The target is a YolD-like family protein from Paenibacillus.

Target sequence: MKSSANRENEKLAKVLSEALQDQKFIILKIYDENGDRQITGLITQIDQEFRRLKVSHEDGIDWIPLDDLLSAEIAINYTESFN

Starting antibody Fv, numbered sequentially along each chain: VH: QVQLQQSGPELVKPGVSVKISCKASGYTFTSYEIYWVKQRPGQGLEWIGWIYIKDGSTKYNEKFKGKATLTADTSSSTASMQLSSLTSEDSAVYFCARELAFGLEYWGQGTSVTVSS VL: DIVLTQSPASLAVSLGQRATISCRASESLSLGNVNYLNWYQQKPGQPPKLLIYRASNLESGIPARFSGSGSRTDFTLTINPVEADDVATYYCQQDLTDPWTFGSGTKLEIK

Folding the sequences together gives this model.
Amino acid sequence: MKSSANRENEKLAKVLSEALQDQKFIILKIYDENGDRQITGLITQIDQEFRRLKVSHEDGIDWIPLDDLLSAEIAINYTESFN
Amino acid sequence: QVQLQQSGPELVKPGVSVKISCKASGYTFTSYEIYWVKQRPGQGLEWIGWIYIKDGSTKYNEKFKGKATLTADTSSSTASMQLSSLTSEDSAVYFCARELAFGLEYWGQGTSVTVSS
Amino acid sequence: DIVLTQSPASLAVSLGQRATISCRASESLSLGNVNYLNWYQQKPGQPPKLLIYRASNLESGIPARFSGSGSRTDFTLTINPVEADDVATYYCQQDLTDPWTFGSGTKLEIK
């Protein structure tokens, strides 16, 4: 029987894969000791060896450790221009 | 507004090293990756590697490991590439470029390196 | 490494006509519905300039007479109509798989 953590990880992986494959904007909630962060952008790379995501947004690039990722969802009705 | 200004041409002897600089302006330097590309005369373009300025992490084309070393100085907004143990094969124009999501949008003007005996 | 083979190596086109440049990849450049193939223009003494990203998306500031098409392994850059300012070398580039690789280039001339 899979644990709740394993089911949540499978669901997260599916959303991330969809966002990458279709280049959809994604909303990420990220753990931080001083309060959770939220980032909206495009996943441009998943580095499975080092277990991190490259997220590109209007103000730059963030590499997000997968272990810090709390949730992910496809952003509907979101638009962002890149410089 | 976004600009990448590279250092001037280099004429050097075989066996020495050279450092090419790429000074960024018009954007938040630490928030982006800087890519380096080689172009030999009459030949195409080769990706050398990139550096993510925020944490200094790098990725190299295996072809250039041991040849190229990528660094950055955030206080001067300057990315640099050192080419070591130069040979005539290293004679080329070298470009820095910035990537955000889709291709290399901003390029430096290029730095010509000529290795002659 | 993914090899990108461009054809023709050079081509001469009359002003006002259509130019078509091919890029063939040794492996698929598709992940899902996205093709990781970019096109660049380079004039002598200048850096490359991004024209098209993800096979068919026109970069901001690039004239609409440039277009890209194709998928998986076969891609095309079309310039229609060709203008004098288009004399340059054109490169395709893949950014799906490390190392990122460039095509051999296609030189466009006016005849």
């Amino acid at each position: 029987m899979k644990s709740s953590a394993n089911r949540e990880n499978e669901k997260l992986a599916k959303v991330l894969s969809e966002a990458l494959q279709d280049q959809k904007f994604i909303i990420l909630k990220i753990y931080d000791e001083n309060g959770d962060r939220q980032i909206t952008g495009l996943i441009t790379q998943i580095d499975q060896e080092f277990r991190r995501l490259k997220v590109s947004h209007e103000d730059g690039i963030d590499w997000i450790p997968l272990d810090d990722l709390l949730s992910a969802e496809i952003a509907i009705n979101y638009t962002e221009s890149f410089n | 507004q976004v600009q990448l200004q590279q250092s001037g041409p280099e004429l050097v002897k075989p066996g020495v090293s050279v450092k090419i600089s790429c000074k960024a302006s018009g954007y938040t330097f630490t928030s982006y990756e800087i890519y380096w590309v080689k172009q030999r005369p009459g030949q195409g373009l080769e990706w050398i590697g990139w550096i993510y300025i925020k944490d200094g992490s790098t990725k190299y084309n295996e072809k250039f490991k041991g040849k190229a070393t990528l660094t950055a100085d955030t206080s001067s907004s300057t990315a640099s590439m050192q080419l070591s143990s130069l040979t005539s094969e290293d004679s080329a124009v070298y470009f820095c470029a910035r990537e955000l999501a889709f291709g290399l949008e901003y390029w430096g003007q290029g730095t010509s390196v000529t290795v002659s005996s | 490494d993914i090899v990108l083979t461009q054809s023709p190596a050079s081509l001469a086109v009359s002003l006002g006509q259509r130019a078509t440049i091919s890029c063939r990849a040794s492996e698929s450049l598709s992940l899902g519905n996205v093709n990781y193939l970019n096109w660049y223009q380079q004039k002598p003494g200048q850096p490359p300039k991004l024209l098209i990203y993800r096979a068919s998306n026109l970069e901001s500031g690039i004239p609409a007479r440039f277009s890209g098409s194709g998928s998986r392994t076969d891609f095309t850059l079309t310039i229609n109509p060709v203008e004098a300012d288009d004399v340059a070398t054109y490169y395709c580039q893949q950014d799906l798989t490390d190392p990122w690789t460039f095509g051999s280039g296609t030189k466009l001339e006016i005849k």

All structures and outcomes here are computed predictions, and none comes from an experiment.

The first candidate carries light-chain G32L, at a CDR-L1 glycine that only grazes target Q21. Its predicted affinity is higher than that of the starting design. The leucine rests against target L20, and several heavy-chain contacts rearrange. Covering a hydrophobic side chain is the likely benefit. This candidate becomes the template, the design on which further mutations are built.

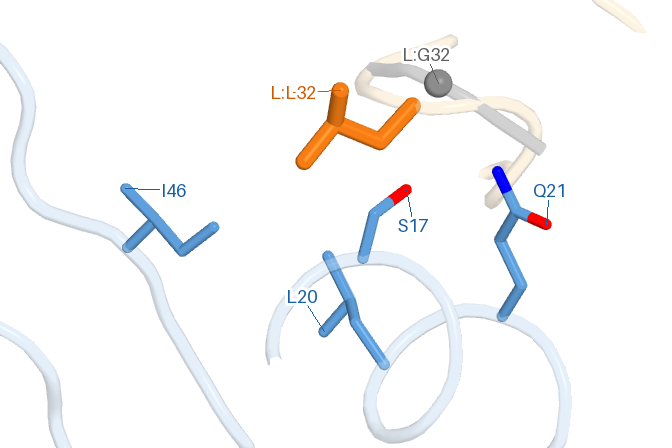
Light-chain G32L near target S17, L20, Q21 and I46, with the old residue in gray overlaid on the new pose, the new one in orange and the target in blue. In every panel, a dashed line is a polar contact in that particular model; the text follows the consensus of the predictions, so the two can differ.

Light-chain W100N replaces a CDR-L3 tryptophan that just brushes target Q45. If tested, it is expected to come out far behind the template. No reliable binding pose emerges. So faint a contact cannot explain the loss, but the large ring may support the surrounding loops.

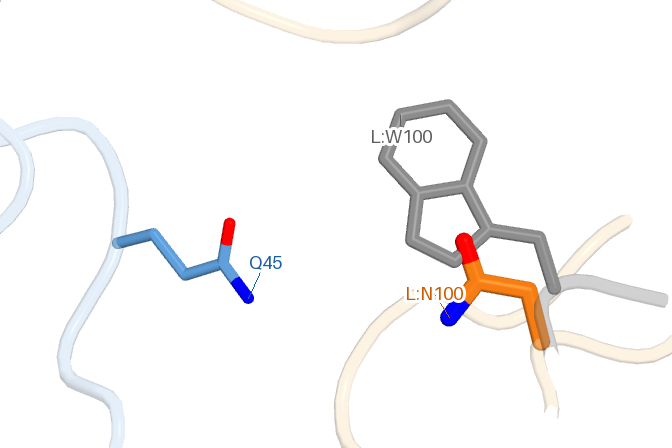
Light-chain W100N beside target Q45.

Heavy-chain R98I removes a CDR-H3 arginine that hydrogen-bonds to the backbone of target N83. With it applied, predicted binding is greatly reduced. The complex can no longer be placed with confidence. An isoleucine side chain cannot donate that bond, and the arginine may also help shape its loop.

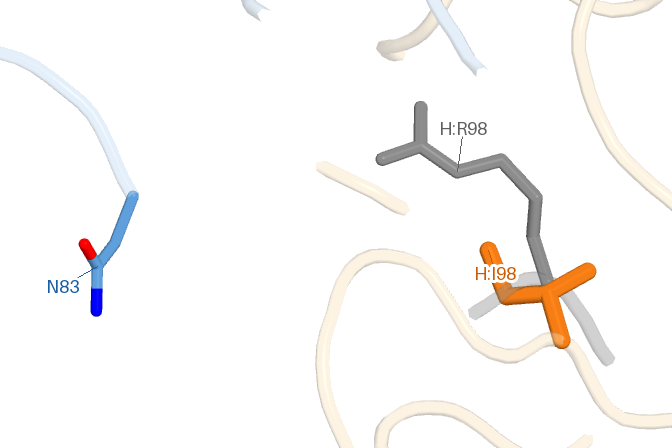
Heavy-chain R98I beside target N83.

Heavy-chain S57E changes a CDR-H2 serine with no lasting target contact. This candidate's modelled affinity is higher than the template's. The glutamate forms a salt bridge with target R52, probably helping by bringing an opposite charge within reach, although heavy-chain K59 now lies near that arginine too. The mutation joins the template.

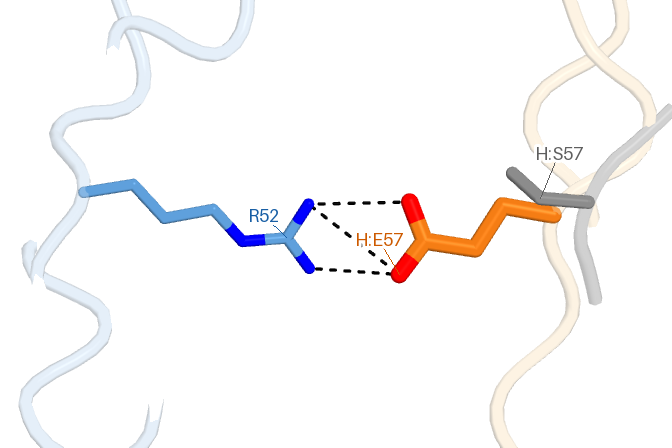
Heavy-chain S57E beside target R52.

Light-chain Y36R alters a CDR-L1 tyrosine in marginal contact with target L20 and T44. In a test, it is predicted to finish far behind the template. Arginine hydrogen-bonds to the backbone of target T44, but the salt bridge from heavy-chain K59 to target D47 is among the contacts lost. A charge probably sits poorly beside the nonpolar target L20.

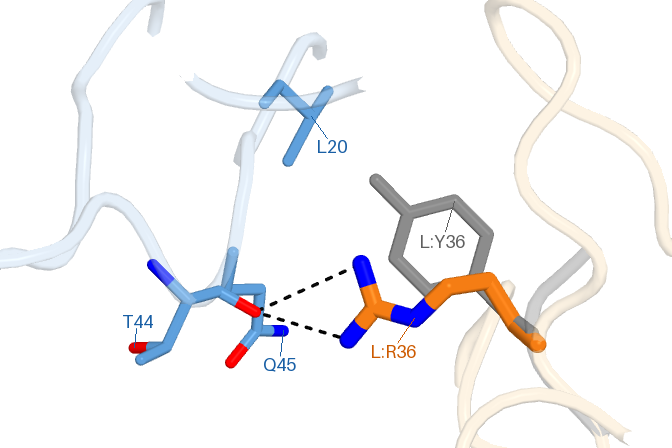
Light-chain Y36R near target L20, T44 and Q45.

Heavy-chain E99D shortens a CDR-H3 glutamate that forms a salt bridge with target K54. With this mutation, computed binding is sharply reduced. Aspartate keeps the bridge, yet heavy-chain K59 loses its own to target D47, and light-chain L32 loses a backbone hydrogen bond to target Q21. Holding the same partner with a shorter side chain may pull the interface out of alignment.

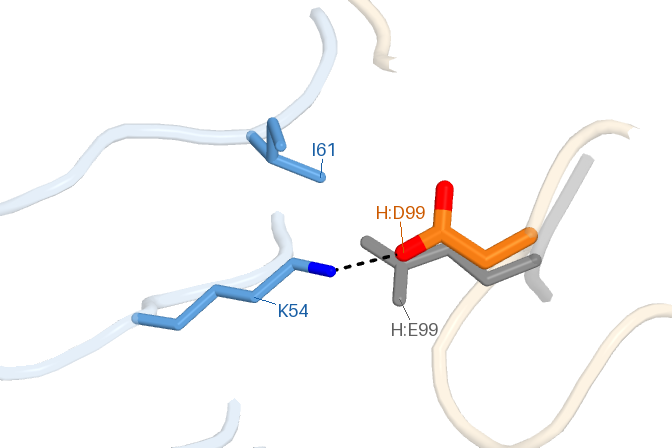
Heavy-chain E99D near target K54 and I61.

Heavy-chain L100E replaces a CDR-H3 leucine lying against target F82 and N83. Predicted affinity is lower than the template's. Glutamate still meets F82 but no longer N83, which also loses a hydrogen bond from heavy-chain Y32. A negative charge may be unwelcome beside an aromatic ring and the target's C-terminus.

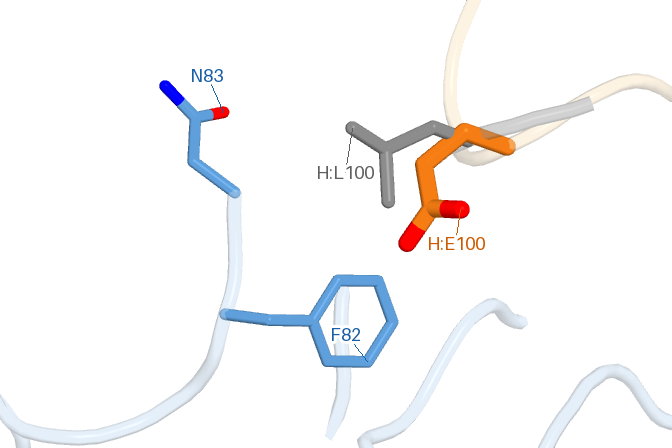
Heavy-chain L100E near target F82 and N83.

Light-chain L32G restores glycine where the leucine contacts target L20 and bonds through its backbone to target Q21. If tested, this candidate is expected to trail the template by a wide margin. Its pose is uncertain, which supports the idea that the leucine anchors CDR-L1 on the target helix.

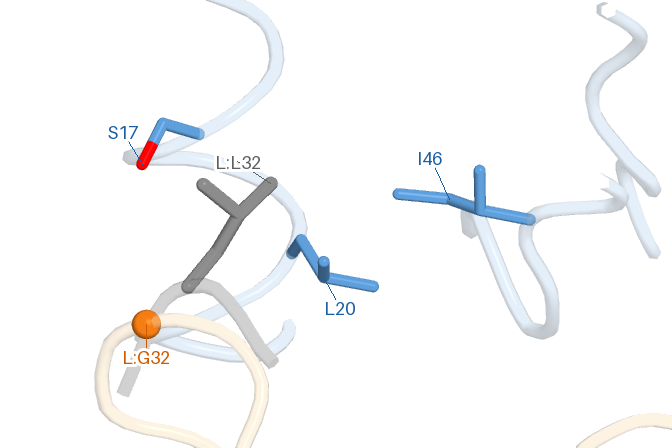
Light-chain L32G, overlaid on the template's pose, near target S17, L20 and I46.

Heavy-chain S31Q changes a CDR-H1 serine that hydrogen-bonds to the target backbone, at D59 through its side chain and at I61 through its main chain. With it applied, predicted binding is about maintained. Only the I61 bond survives, suggesting that the side-chain bond adds little. The template keeps serine.

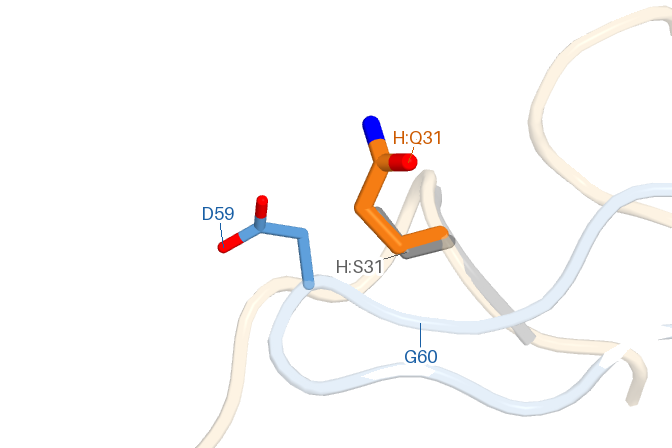
Heavy-chain S31Q near target D59 and G60.

Heavy-chain L100S puts a small polar residue in place of the leucine touching target F82 and N83. The candidate's computed affinity is lower than the template's. Serine merely skims target S56 and is probably too short to cover the end of the target chain.

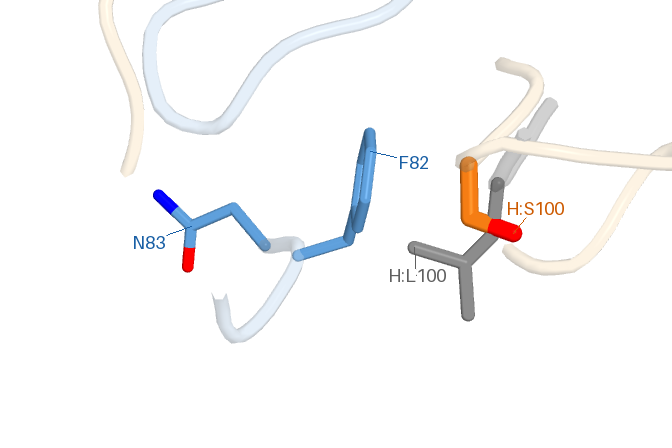
Heavy-chain L100S near target F82 and N83.

Light-chain Y53W enlarges a framework tyrosine that hardly reaches target Q23. In a test, it is expected to come out roughly level with the template. Tryptophan settles against Q23, but heavy-chain F102 and light-chain N57 lose their contacts with that residue. Gain and loss seem to cancel, and tyrosine stays.

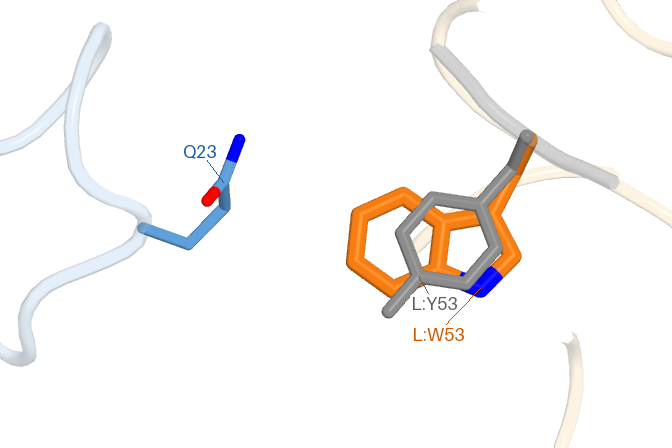
Light-chain Y53W beside target Q23.

Light-chain Y36W revisits the tyrosine that lightly touches target L20 and T44. With this mutation, modelled binding is enhanced. Tryptophan lies against target L20, Q45 and I46, while heavy-chain E99 gains close contact with target K54 and I61. A broad, uncharged ring apparently fills this space better than tyrosine or arginine. The template takes on the mutation.

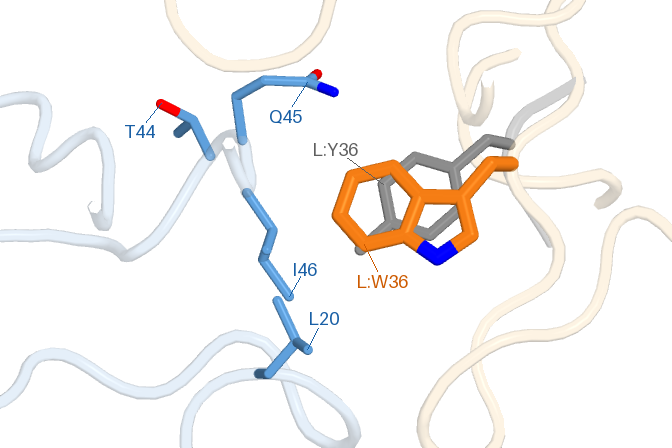
Light-chain Y36W near target L20, T44, Q45 and I46.

Heavy-chain A101H replaces a CDR-H3 alanine tucked against target F82. Predicted affinity is lower than the template's. Histidine keeps that contact, reaches target L42 and hydrogen-bonds to target S56, but heavy-chain E99 loses its close fit with target K54 and I61. The added bulk or polarity may cost more than the new contacts return.

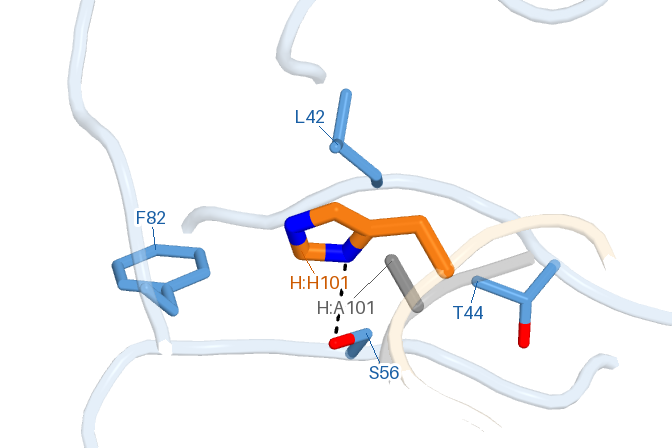
Heavy-chain A101H near target L42, T44, S56 and F82.

Heavy-chain S31A removes the hydroxyl that bonds to the backbone of target D59. If tested, it is predicted to finish about even with the template. The D59 bond disappears, as does one from heavy-chain Y32 to target G60, while the main-chain bond to target I61 remains. Again the backbone seems to matter most, and the template is unchanged.

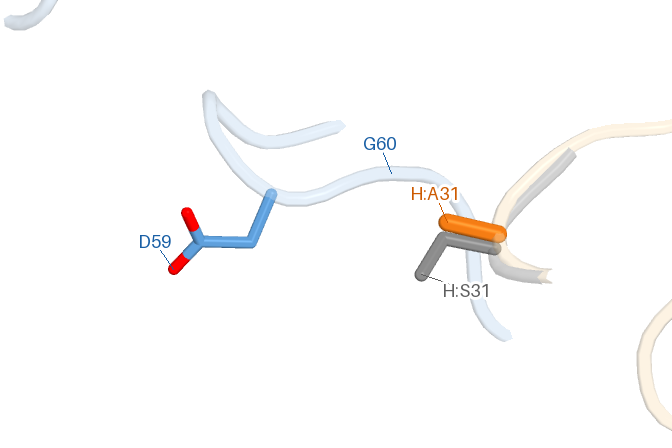
Heavy-chain S31A near target D59 and G60.

Heavy-chain A101S adds a hydroxyl to the alanine resting on target F82. With it applied, computed binding is reduced. Serine touches the same residue, so the contacts offer no explanation. Partly burying a polar group may carry a cost, which would fit the histidine result too.

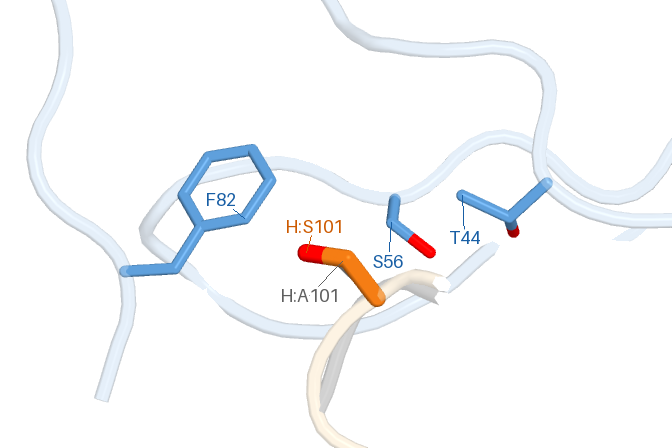
Heavy-chain A101S near target T44, S56 and F82.

Heavy-chain L100R swaps the leucine against target F82 and N83 for a long, positively charged residue. Predicted affinity is about the same as the template's. Arginine keeps both contacts, unlike glutamate or serine, probably because its hydrocarbon stem can stand in for leucine. The template retains leucine.

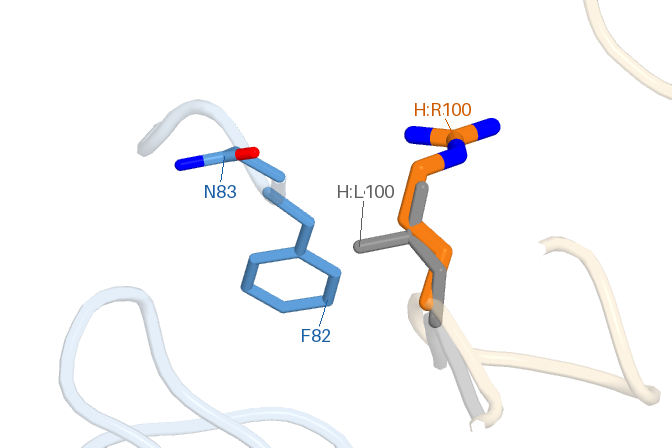
Heavy-chain L100R near target F82 and N83.

The best design combines light-chain G32L/Y36W with heavy-chain S57E. It has a confidently modelled interface and is predicted to bind far better than the starting design.

Final sequence: VH: QVQLQQSGPELVKPGVSVKISCKASGYTFTSYEIYWVKQRPGQGLEWIGWIYIKDGETKYNEKFKGKATLTADTSSSTASMQLSSLTSEDSAVYFCARELAFGLEYWGQGTSVTVSS VL: DIVLTQSPASLAVSLGQRATISCRASESLSLLNVNWLNWYQQKPGQPPKLLIYRASNLESGIPARFSGSGSRTDFTLTINPVEADDVATYYCQQDLTDPWTFGSGTKLEIK

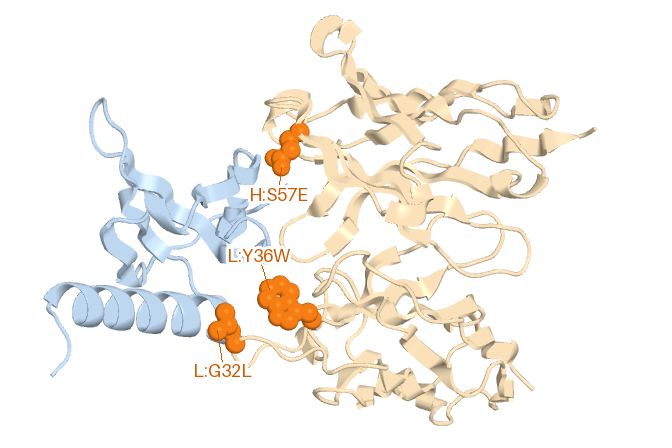
The whole final complex, with the target in pale blue, the antibody in pale orange, and light-chain G32L/Y36W and heavy-chain S57E as orange spheres.

Against this target, the predictions favor hydrophobic cover around target L20, supplied by leucine at light-chain 32 and tryptophan at light-chain 36. They also favor glutamates facing the basic residues of the target's strand, with heavy-chain E57 meeting target R52, and heavy-chain E99, alongside the untested heavy-chain E33, meeting target K54. At target F82 and N83, the preferred heavy chain has arginine at 98, leucine or arginine at 100, and a small, nonpolar alanine at 101. Heavy-chain 31, which bonds through its backbone, accepts serine, glutamine or alanine, and light-chain 53 accepts tyrosine or tryptophan.

In the heavy chain, the predictions argue against a shorter acid at 99, an acidic or small polar residue at 100, and polar replacements at 101. In the light chain, they disfavor glycine at 32, arginine at 36, and trading W100 for asparagine, however little that tryptophan touches the target.